# Side-chain changes in a nanobody against a PRD domain-containing protein

The target is a PRD domain-containing protein from Bacillaceae.

Target sequence: MIAEEIRKVIENSSDSSTCEKIILEVKELLKQANIQMTDAQWLSLVSHLSGMVYRSTHKKLIDPIDKELFNEVSSDSIKLAEKVCNLFNDLHEDEKYLLSIHFESARLKN

Starting nanobody, numbered sequentially along the chain: EVQLVESGGGLVQPGGSLRLSCAASGFFFLGANMSWVRQAPGKGLEWVATIRAITGKIDYVDSVKGRFTISRDNAKKSLYLQMNSLRAEDTAVYYCAKPDEDDPRKFSRGQGTLVTVSS

Backbone model:
Amino acid sequence: MIAEEIRKVIENSSDSSTCEKIILEVKELLKQANIQMTDAQWLSLVSHLSGMVYRSTHKKLIDPIDKELFNEVSSDSIKLAEKVCNLFNDLHEDEKYLLSIHFESARLKN
Amino acid sequence: EVQLVESGGGLVQPGGSLRLSCAASGFFFLGANMSWVRQAPGKGLEWVATIRAITGKIDYVDSVKGRFTISRDNAKKSLYLQMNSLRAEDTAVYYCAKPDEDDPRKFSRGQGTLVTVSS
């Protein structure tokens, strides 16, 4: 079931090849950081990554975010998110803050 | 410790409107999907709406589409349900819900707020 949902996200991506490569790289980064995610958390992250592929491909920048909302997010989660964002071109610098929520949520479970 | 406090319920005539609020504390609200669920008298729990963390993706049960609007305010750690065009069938205790991290079929909820739609 989860594998089918992931396959659908990749197929529906604006660039399926790039999306799949990024998902695999992020999976490895999570392993190296010893971060475990539930199936629901993983699917949510994969869906977010697909959205980033779309924004990168179409040069669709997000609006600047209110950084004060992220004061409670650990620097480790933000640094990991920045590393993931560096896999992309043409993303807003604030993308790392939105992405960091996934890593922070997973870390709080551990 | 997860705490959810619902408010804004009351008695309203059919066709009327109410706005429900939920104050959340004790968890990482920014990263949590949040839902409204309801329980009509003598019935089981019915899922009403969900708003997802991060993306803000929203889903509604079919019976409330076009009438209810879920929203969240991450700065205030608050969840809202704007209910318009209320019907007798909407009569229920409404609960703010946060899904359990380990079992998505379980969720934390508050004590609820009663909505009564009656002539």

All structures and binding outcomes described here come from computational prediction, not from measurement.

## Trial 1: L30D

Introduced into the binder, L30D gives a predicted affinity far below that of the starting design. The binder's L30, in the CDR1 loop, rests against F70 and I101, hydrophobic residues on the target's helices. With aspartate there, the nanobody can no longer be placed reliably on the target. The likely reason is that a short, charged side chain covers these residues poorly and is costly to remove from water. The starting design remains the running best.

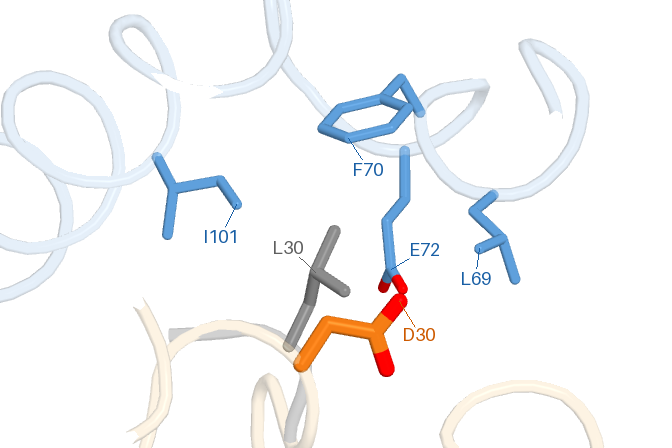
L30D overlaid on the earlier design's pose, with the old side chain in gray, the new one in orange and target residues L69, F70, E72 and I101 in blue. Each close-up shows one of several predicted models, with close polar atoms joined by dashes; a bond that most other predictions lack is treated as absent in the text.

## Trial 2: F28D and I54L

Assessed with F28D and I54L, the binder is predicted to underperform the running best by a wide margin. The ring of F28, in CDR1, lies across the target's E72, V73, I101, E104, S105 and L108, while I54, in CDR2, meets the target's I101 and H102. The variant has no well-defined binding mode. Aspartate removes the ring and would bring a negative charge near the target's glutamates, making it the likelier culprit, although the mutations cannot be separated here. Neither is kept.

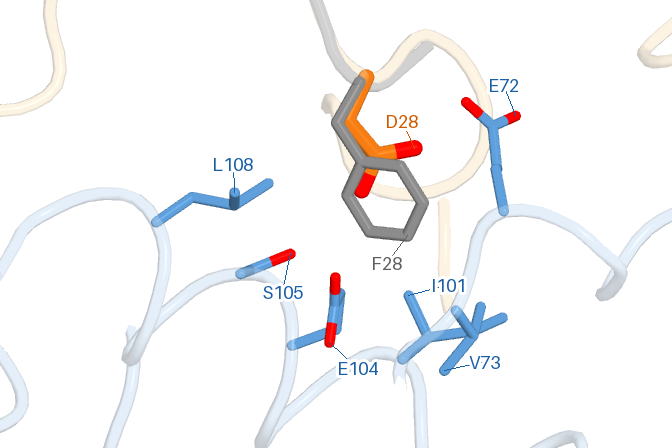
F28D overlaid on the earlier pose, with target residues E72, V73, I101, E104, S105 and L108.

## Trial 3: L30I and E101Q

The mutant carrying L30I and E101Q is classified by prediction as affinity-reducing. Before the change, the binder's L30 sits against the target's F70 and I101, and its E101, in CDR3, only grazes the target's T38 and K109. Afterwards, the pose is too uncertain to read contacts from. Isoleucine is hydrophobic like leucine but branches closer to the backbone, so shape may matter at position 30. Losing the charge at 101 could also contribute, and both mutations are dropped.

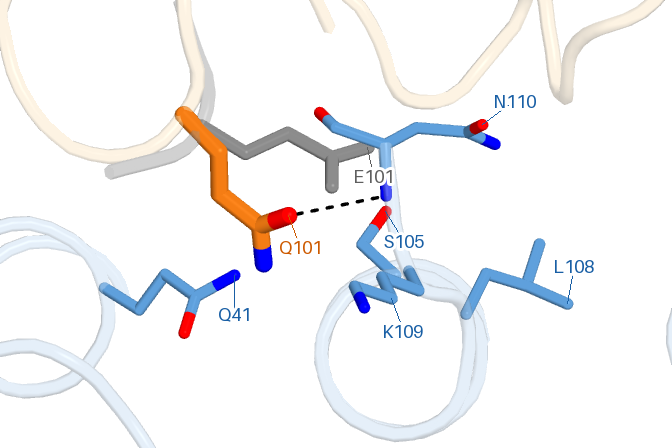
E101Q with target residues Q41, S105, L108, K109 and N110.

## Trial 4: G31Q and I54V

Following G31Q and I54V, predicted binding to the target is greatly reduced. G31, in the binder's CDR1, lies just within reach of the target's I101 and S105, where a glutamine may not find room. Valine at 54 shortens the side chain that meets the target's I101 and H102. Either crowding or lost packing could explain why no dependable complex emerges, and the running best is unchanged.

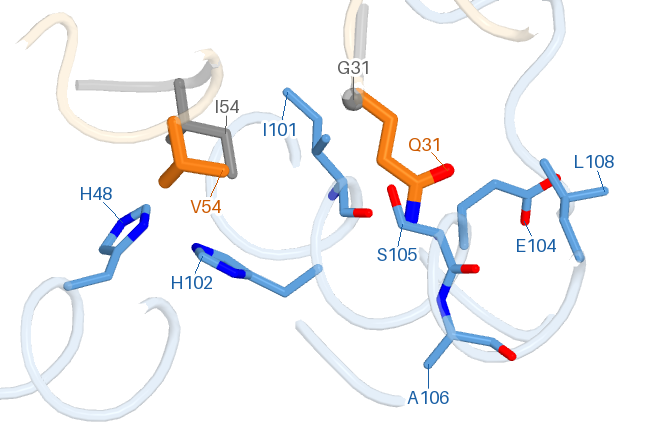
G31Q and I54V overlaid on the earlier pose, with target residues including H48, I101, H102 and S105.

## Trial 5: L30V and I54R

Given L30V and I54R, modelled binding to the target drops sharply. The binder's L30 and I54 both lean on the target's I101, with L30 also covering F70 and I54 reaching H102. The variant finds no convincing placement. Valine may be too short for the first job, and arginine brings a long, charged side chain to the second, but their shares of the loss are unknown. Both are discarded.

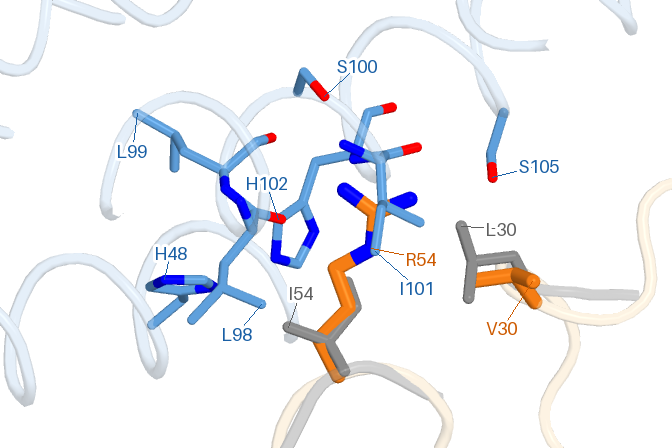
L30V and I54R overlaid on the earlier pose, with target residues including H48, L98, I101 and H102.

## Trial 6: F28R and E101W

Summed up briefly, the prediction for F28R and E101W is much worse. Arginine replaces the binder ring that spans the target from E72 and V73 to L108, and tryptophan adds bulk where glutamate only brushed the target's T38 and K109. No trustworthy pose results. Arginine might seem a good partner for the target's E72 and E104, but any attraction apparently fails to offset the lost ring, the added bulk or both. The starting design stays in place.

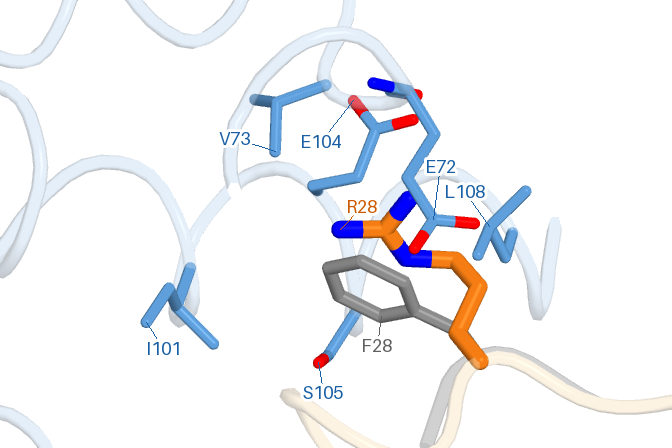
F28R overlaid on the earlier pose, with target residues E72, V73, I101, E104, S105 and L108.

## Trial 7: T55S

Introduced into the binder, T55S improves the predicted affinity. Position 55 follows I54 in CDR2, and the mutation removes a methyl group while keeping the hydroxyl. Neither threonine nor serine makes lasting contact with the target, so the contacts do not explain the gain. T55S is carried forward in the new running best.

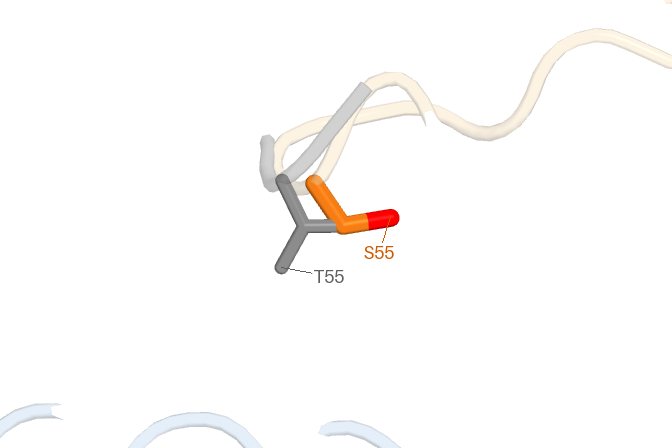
T55S, with no target residue near enough to be drawn.

## Trial 8: E101L

Assessed with E101L, the binder is expected to underperform the running best. The CDR3 glutamate only skims the target's T38 and K109, whereas leucine settles against K109 and N110 at the end of the target chain. Closer packing therefore does not guarantee a better result. Perhaps, in this version of the binder, it does not repay the loss of a negative charge near the target's K109. The running best keeps E101.

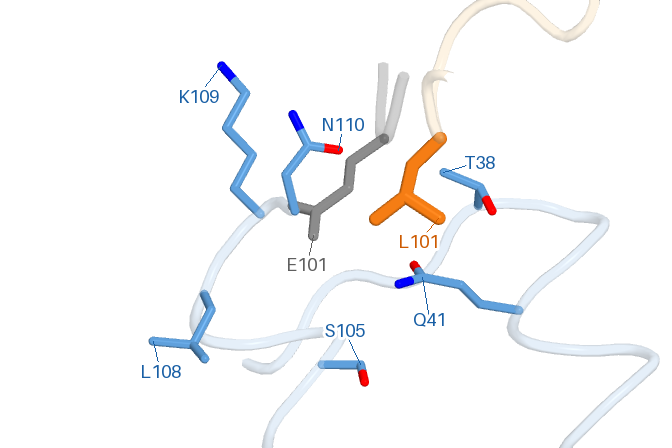
E101L with target residues including T38, Q41, K109 and N110.

## Trial 9: K106R

The K106R mutant is classified by prediction as affinity-neutral. This CDR3 position keeps its positive charge, and neither side chain engages the target consistently. A conservative exchange at a position without steady contacts fits a result about level with the running best. The mutation is not carried forward.

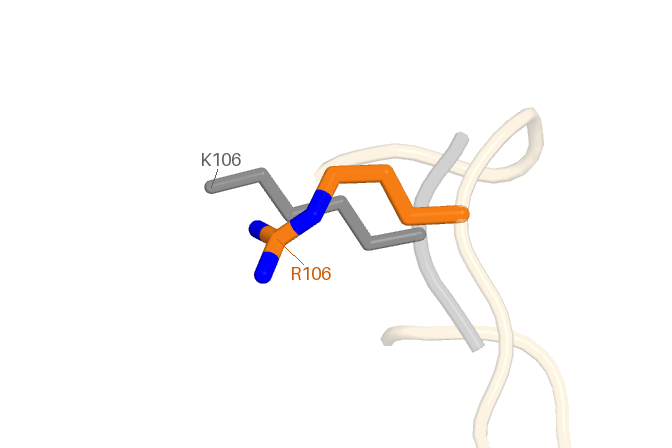
K106R, with no target residue close enough to appear.

## Trial 10: F28Y and G31E

Following F28Y and G31E, computed binding is greatly reduced. Tyrosine adds a hydroxyl to the binder ring lying against the target's V73, I101, E104 and their neighbours. Glutamate adds bulk and charge where glycine approaches the target's I101 and S105. The resulting complex is poorly defined. Both replacements of G31 so far accompany large losses, which suggests limited room, but each comes with another mutation. This pair is set aside.

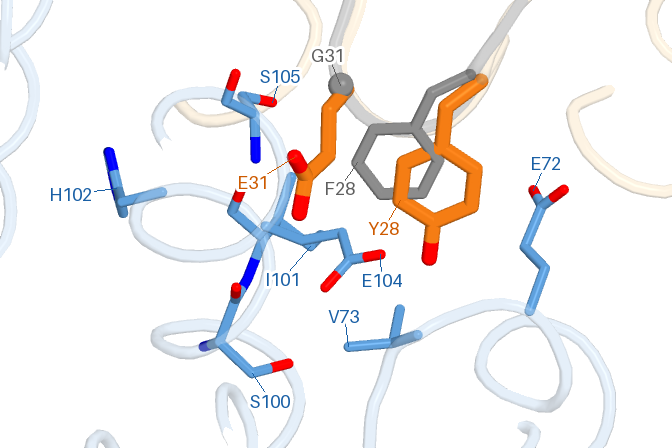
F28Y and G31E overlaid on the earlier pose, with target residues including E72, V73, I101, E104 and S105.

## Trial 11: K57I and D102E

Given K57I and D102E, predicted binding to the target rises. Position 57, in CDR2, has no persistent target contact as either lysine or isoleucine. In CDR3, D102 forms a salt bridge with the target's K109 in the starting design but only brushes it in the running best, and the longer E102 lightly touches the target's T38 instead.

Next door, the binder's E101 gains packing against the target's N110. A small rearrangement of CDR3 may underlie the improvement, though neither mutation can be credited alone. Both join T55S in the running best.

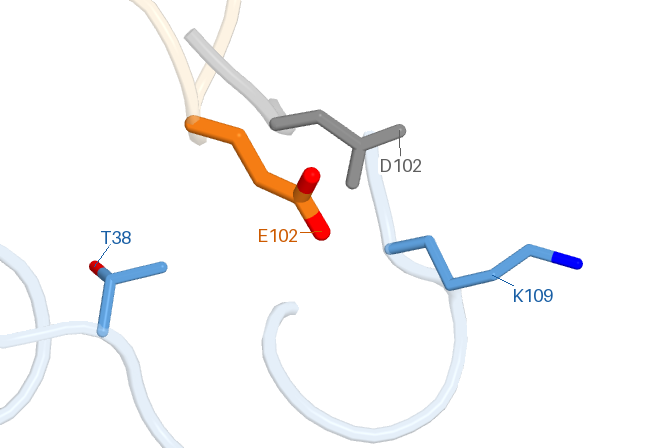
D102E with target residues T38 and K109.

## Trial 12: L30R

In short, the predicted verdict on L30R is far worse. The binder's leucine still covers the target's F70 and I101 in the running best, and with arginine the binding mode becomes uncertain. Single mutations to either charge now give large losses at position 30, which suggests that this patch needs a nonpolar partner. L30 stays.

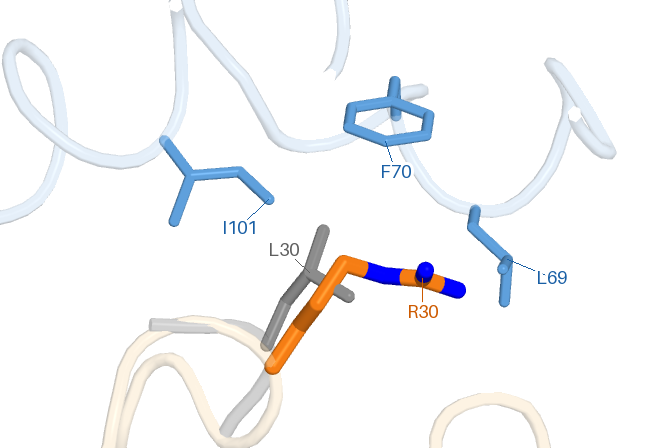
L30R overlaid on the earlier pose, with target residues L69, F70 and I101.

## Trial 13: I58T and E101L

Introduced together, I58T and E101L give an improved predicted affinity. Position 58, in CDR2, makes no stable target contact before or after. The binder's E101 hydrogen-bonds to the target's Q41 and rests on N110; leucine gives up that bond but nestles among the target's T38, Q41, K109 and N110. Elsewhere, the binder's F28 gains packing and a backbone hydrogen bond with N110, and its K98 gains a hydrogen bond to the N110 backbone.

E101L alone is unfavorable in trial 8, so its effect may depend on K57I and D102E, or I58T may supply the benefit. Both new mutations enter the running best.

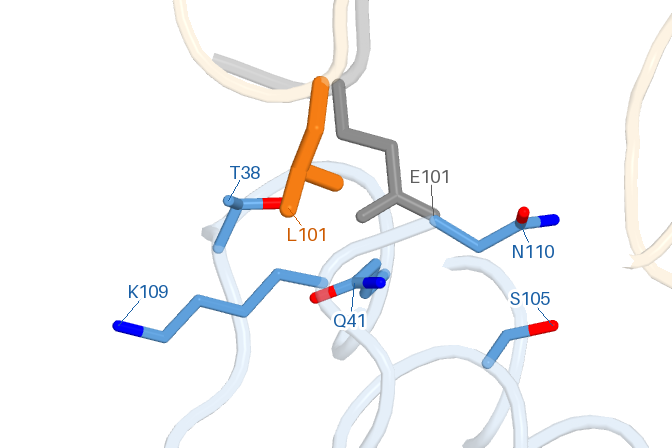
E101L with target residues T38, Q41, S105, K109 and N110.

## Trial 14: K98Q

Assessed with K98Q, the binder falls far short of the running best in predicted binding. K98, in CDR3, donates a hydrogen bond to the backbone of the target's N110, while the shorter, neutral glutamine has no steady hold on the target. The loss also spreads: the binder's F28 loses its packing and backbone hydrogen bond with N110, and its L101 no longer packs against the target's T38. Lysine thus seems to hold the end of the target chain where other binder residues can use it. K98 is retained.

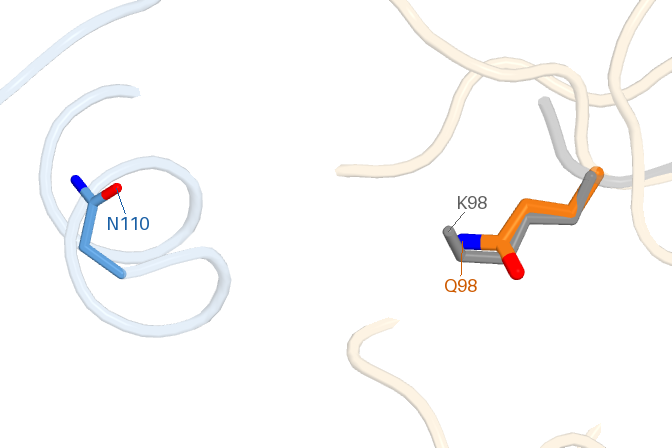
K98Q with target residue N110.

## Trial 15: F28H

The F28H mutant is classified by prediction as strongly affinity-reducing. In the running best, the binder's F28 contacts the target's E72, V73, I101, E104, S105, L108 and N110. Histidine keeps a flat ring, yet gives no reliable pose. Because this mutation stands alone, the loss can be assigned to position 28, where a smaller, more polar ring probably covers the surface less well. The running best keeps phenylalanine.

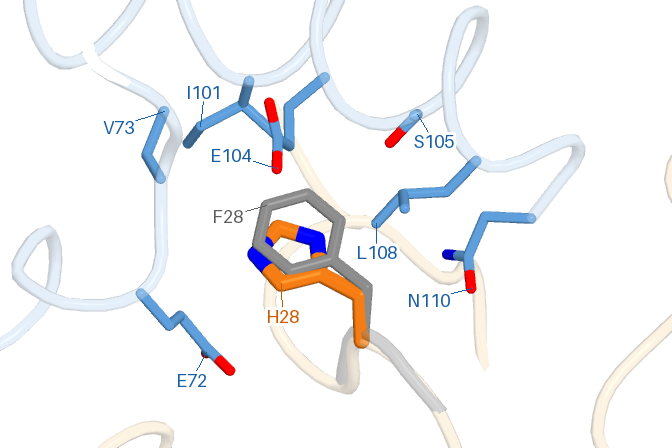
F28H overlaid on the earlier pose, with target residues including E72, V73, I101, E104, L108 and N110.

## Trial 16: L30N

Following L30N, modelled binding to the target is greatly reduced. Asparagine is uncharged and branches much as leucine does, but it would present a polar amide to the target's F70 and I101. The variant cannot be positioned with confidence, suggesting that polarity is poorly tolerated here even without a charge. The mutation is not kept.

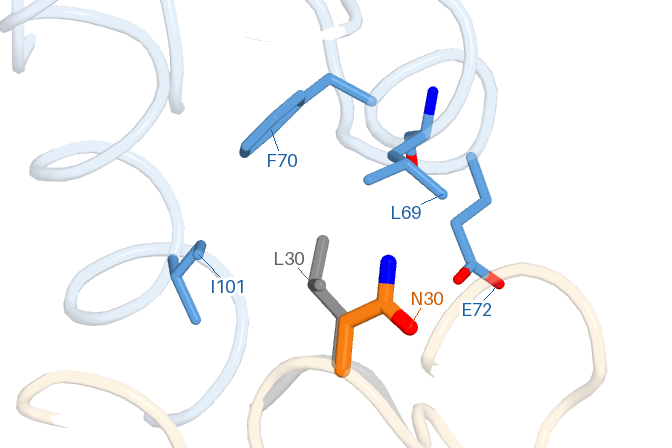
L30N overlaid on the earlier pose, with target residues L69, F70, E72 and I101.

## The overall best design

The best design is the one from trial 13. It carries T55S, K57I, I58T, E101L and D102E, has a confidently modelled interface, and is predicted to bind far better than the starting nanobody.

Final sequence: EVQLVESGGGLVQPGGSLRLSCAASGFFFLGANMSWVRQAPGKGLEWVATIRAISGITDYVDSVKGRFTISRDNAKKSLYLQMNSLRAEDTAVYYCAKPDLEDPRKFSRGQGTLVTVSS

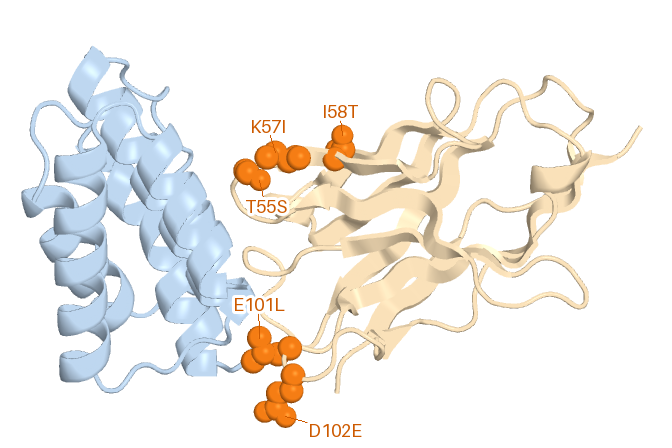
The final complex, with the target in pale blue, the binder in pale orange and the side chains that differ from the start as orange spheres.

## What this target wants from a binder

The predictions favor hydrophobic coverage around the target's I101: phenylalanine at binder position 28, leucine at 30 reaching the target's F70, and isoleucine at 54 reaching its H102. The best design also keeps G31, whose backbone hydrogen-bonds to the target's S105. The case is firmest for F28 and L30, since G31 and I54 are only ever changed alongside other positions.

At the end of the target chain, the predictions favor lysine at binder position 98, bonded to the backbone of the target's N110. Leucine at 101 packs nearby, but accompanies a gain only with I57, T58 and E102 present. Serine is favored over threonine at 55 for reasons the contacts do not reveal. In the final binder's framework, N74 rests on the target's L69 and K77 forms a salt bridge with its E72, though neither is tested by mutation.

The predictions argue against charged or polar side chains at binder positions 28 and 30, and against trading K98 for glutamine. More tentatively, they also disfavor isoleucine or valine at 30, added bulk at 31 and replacement of I54.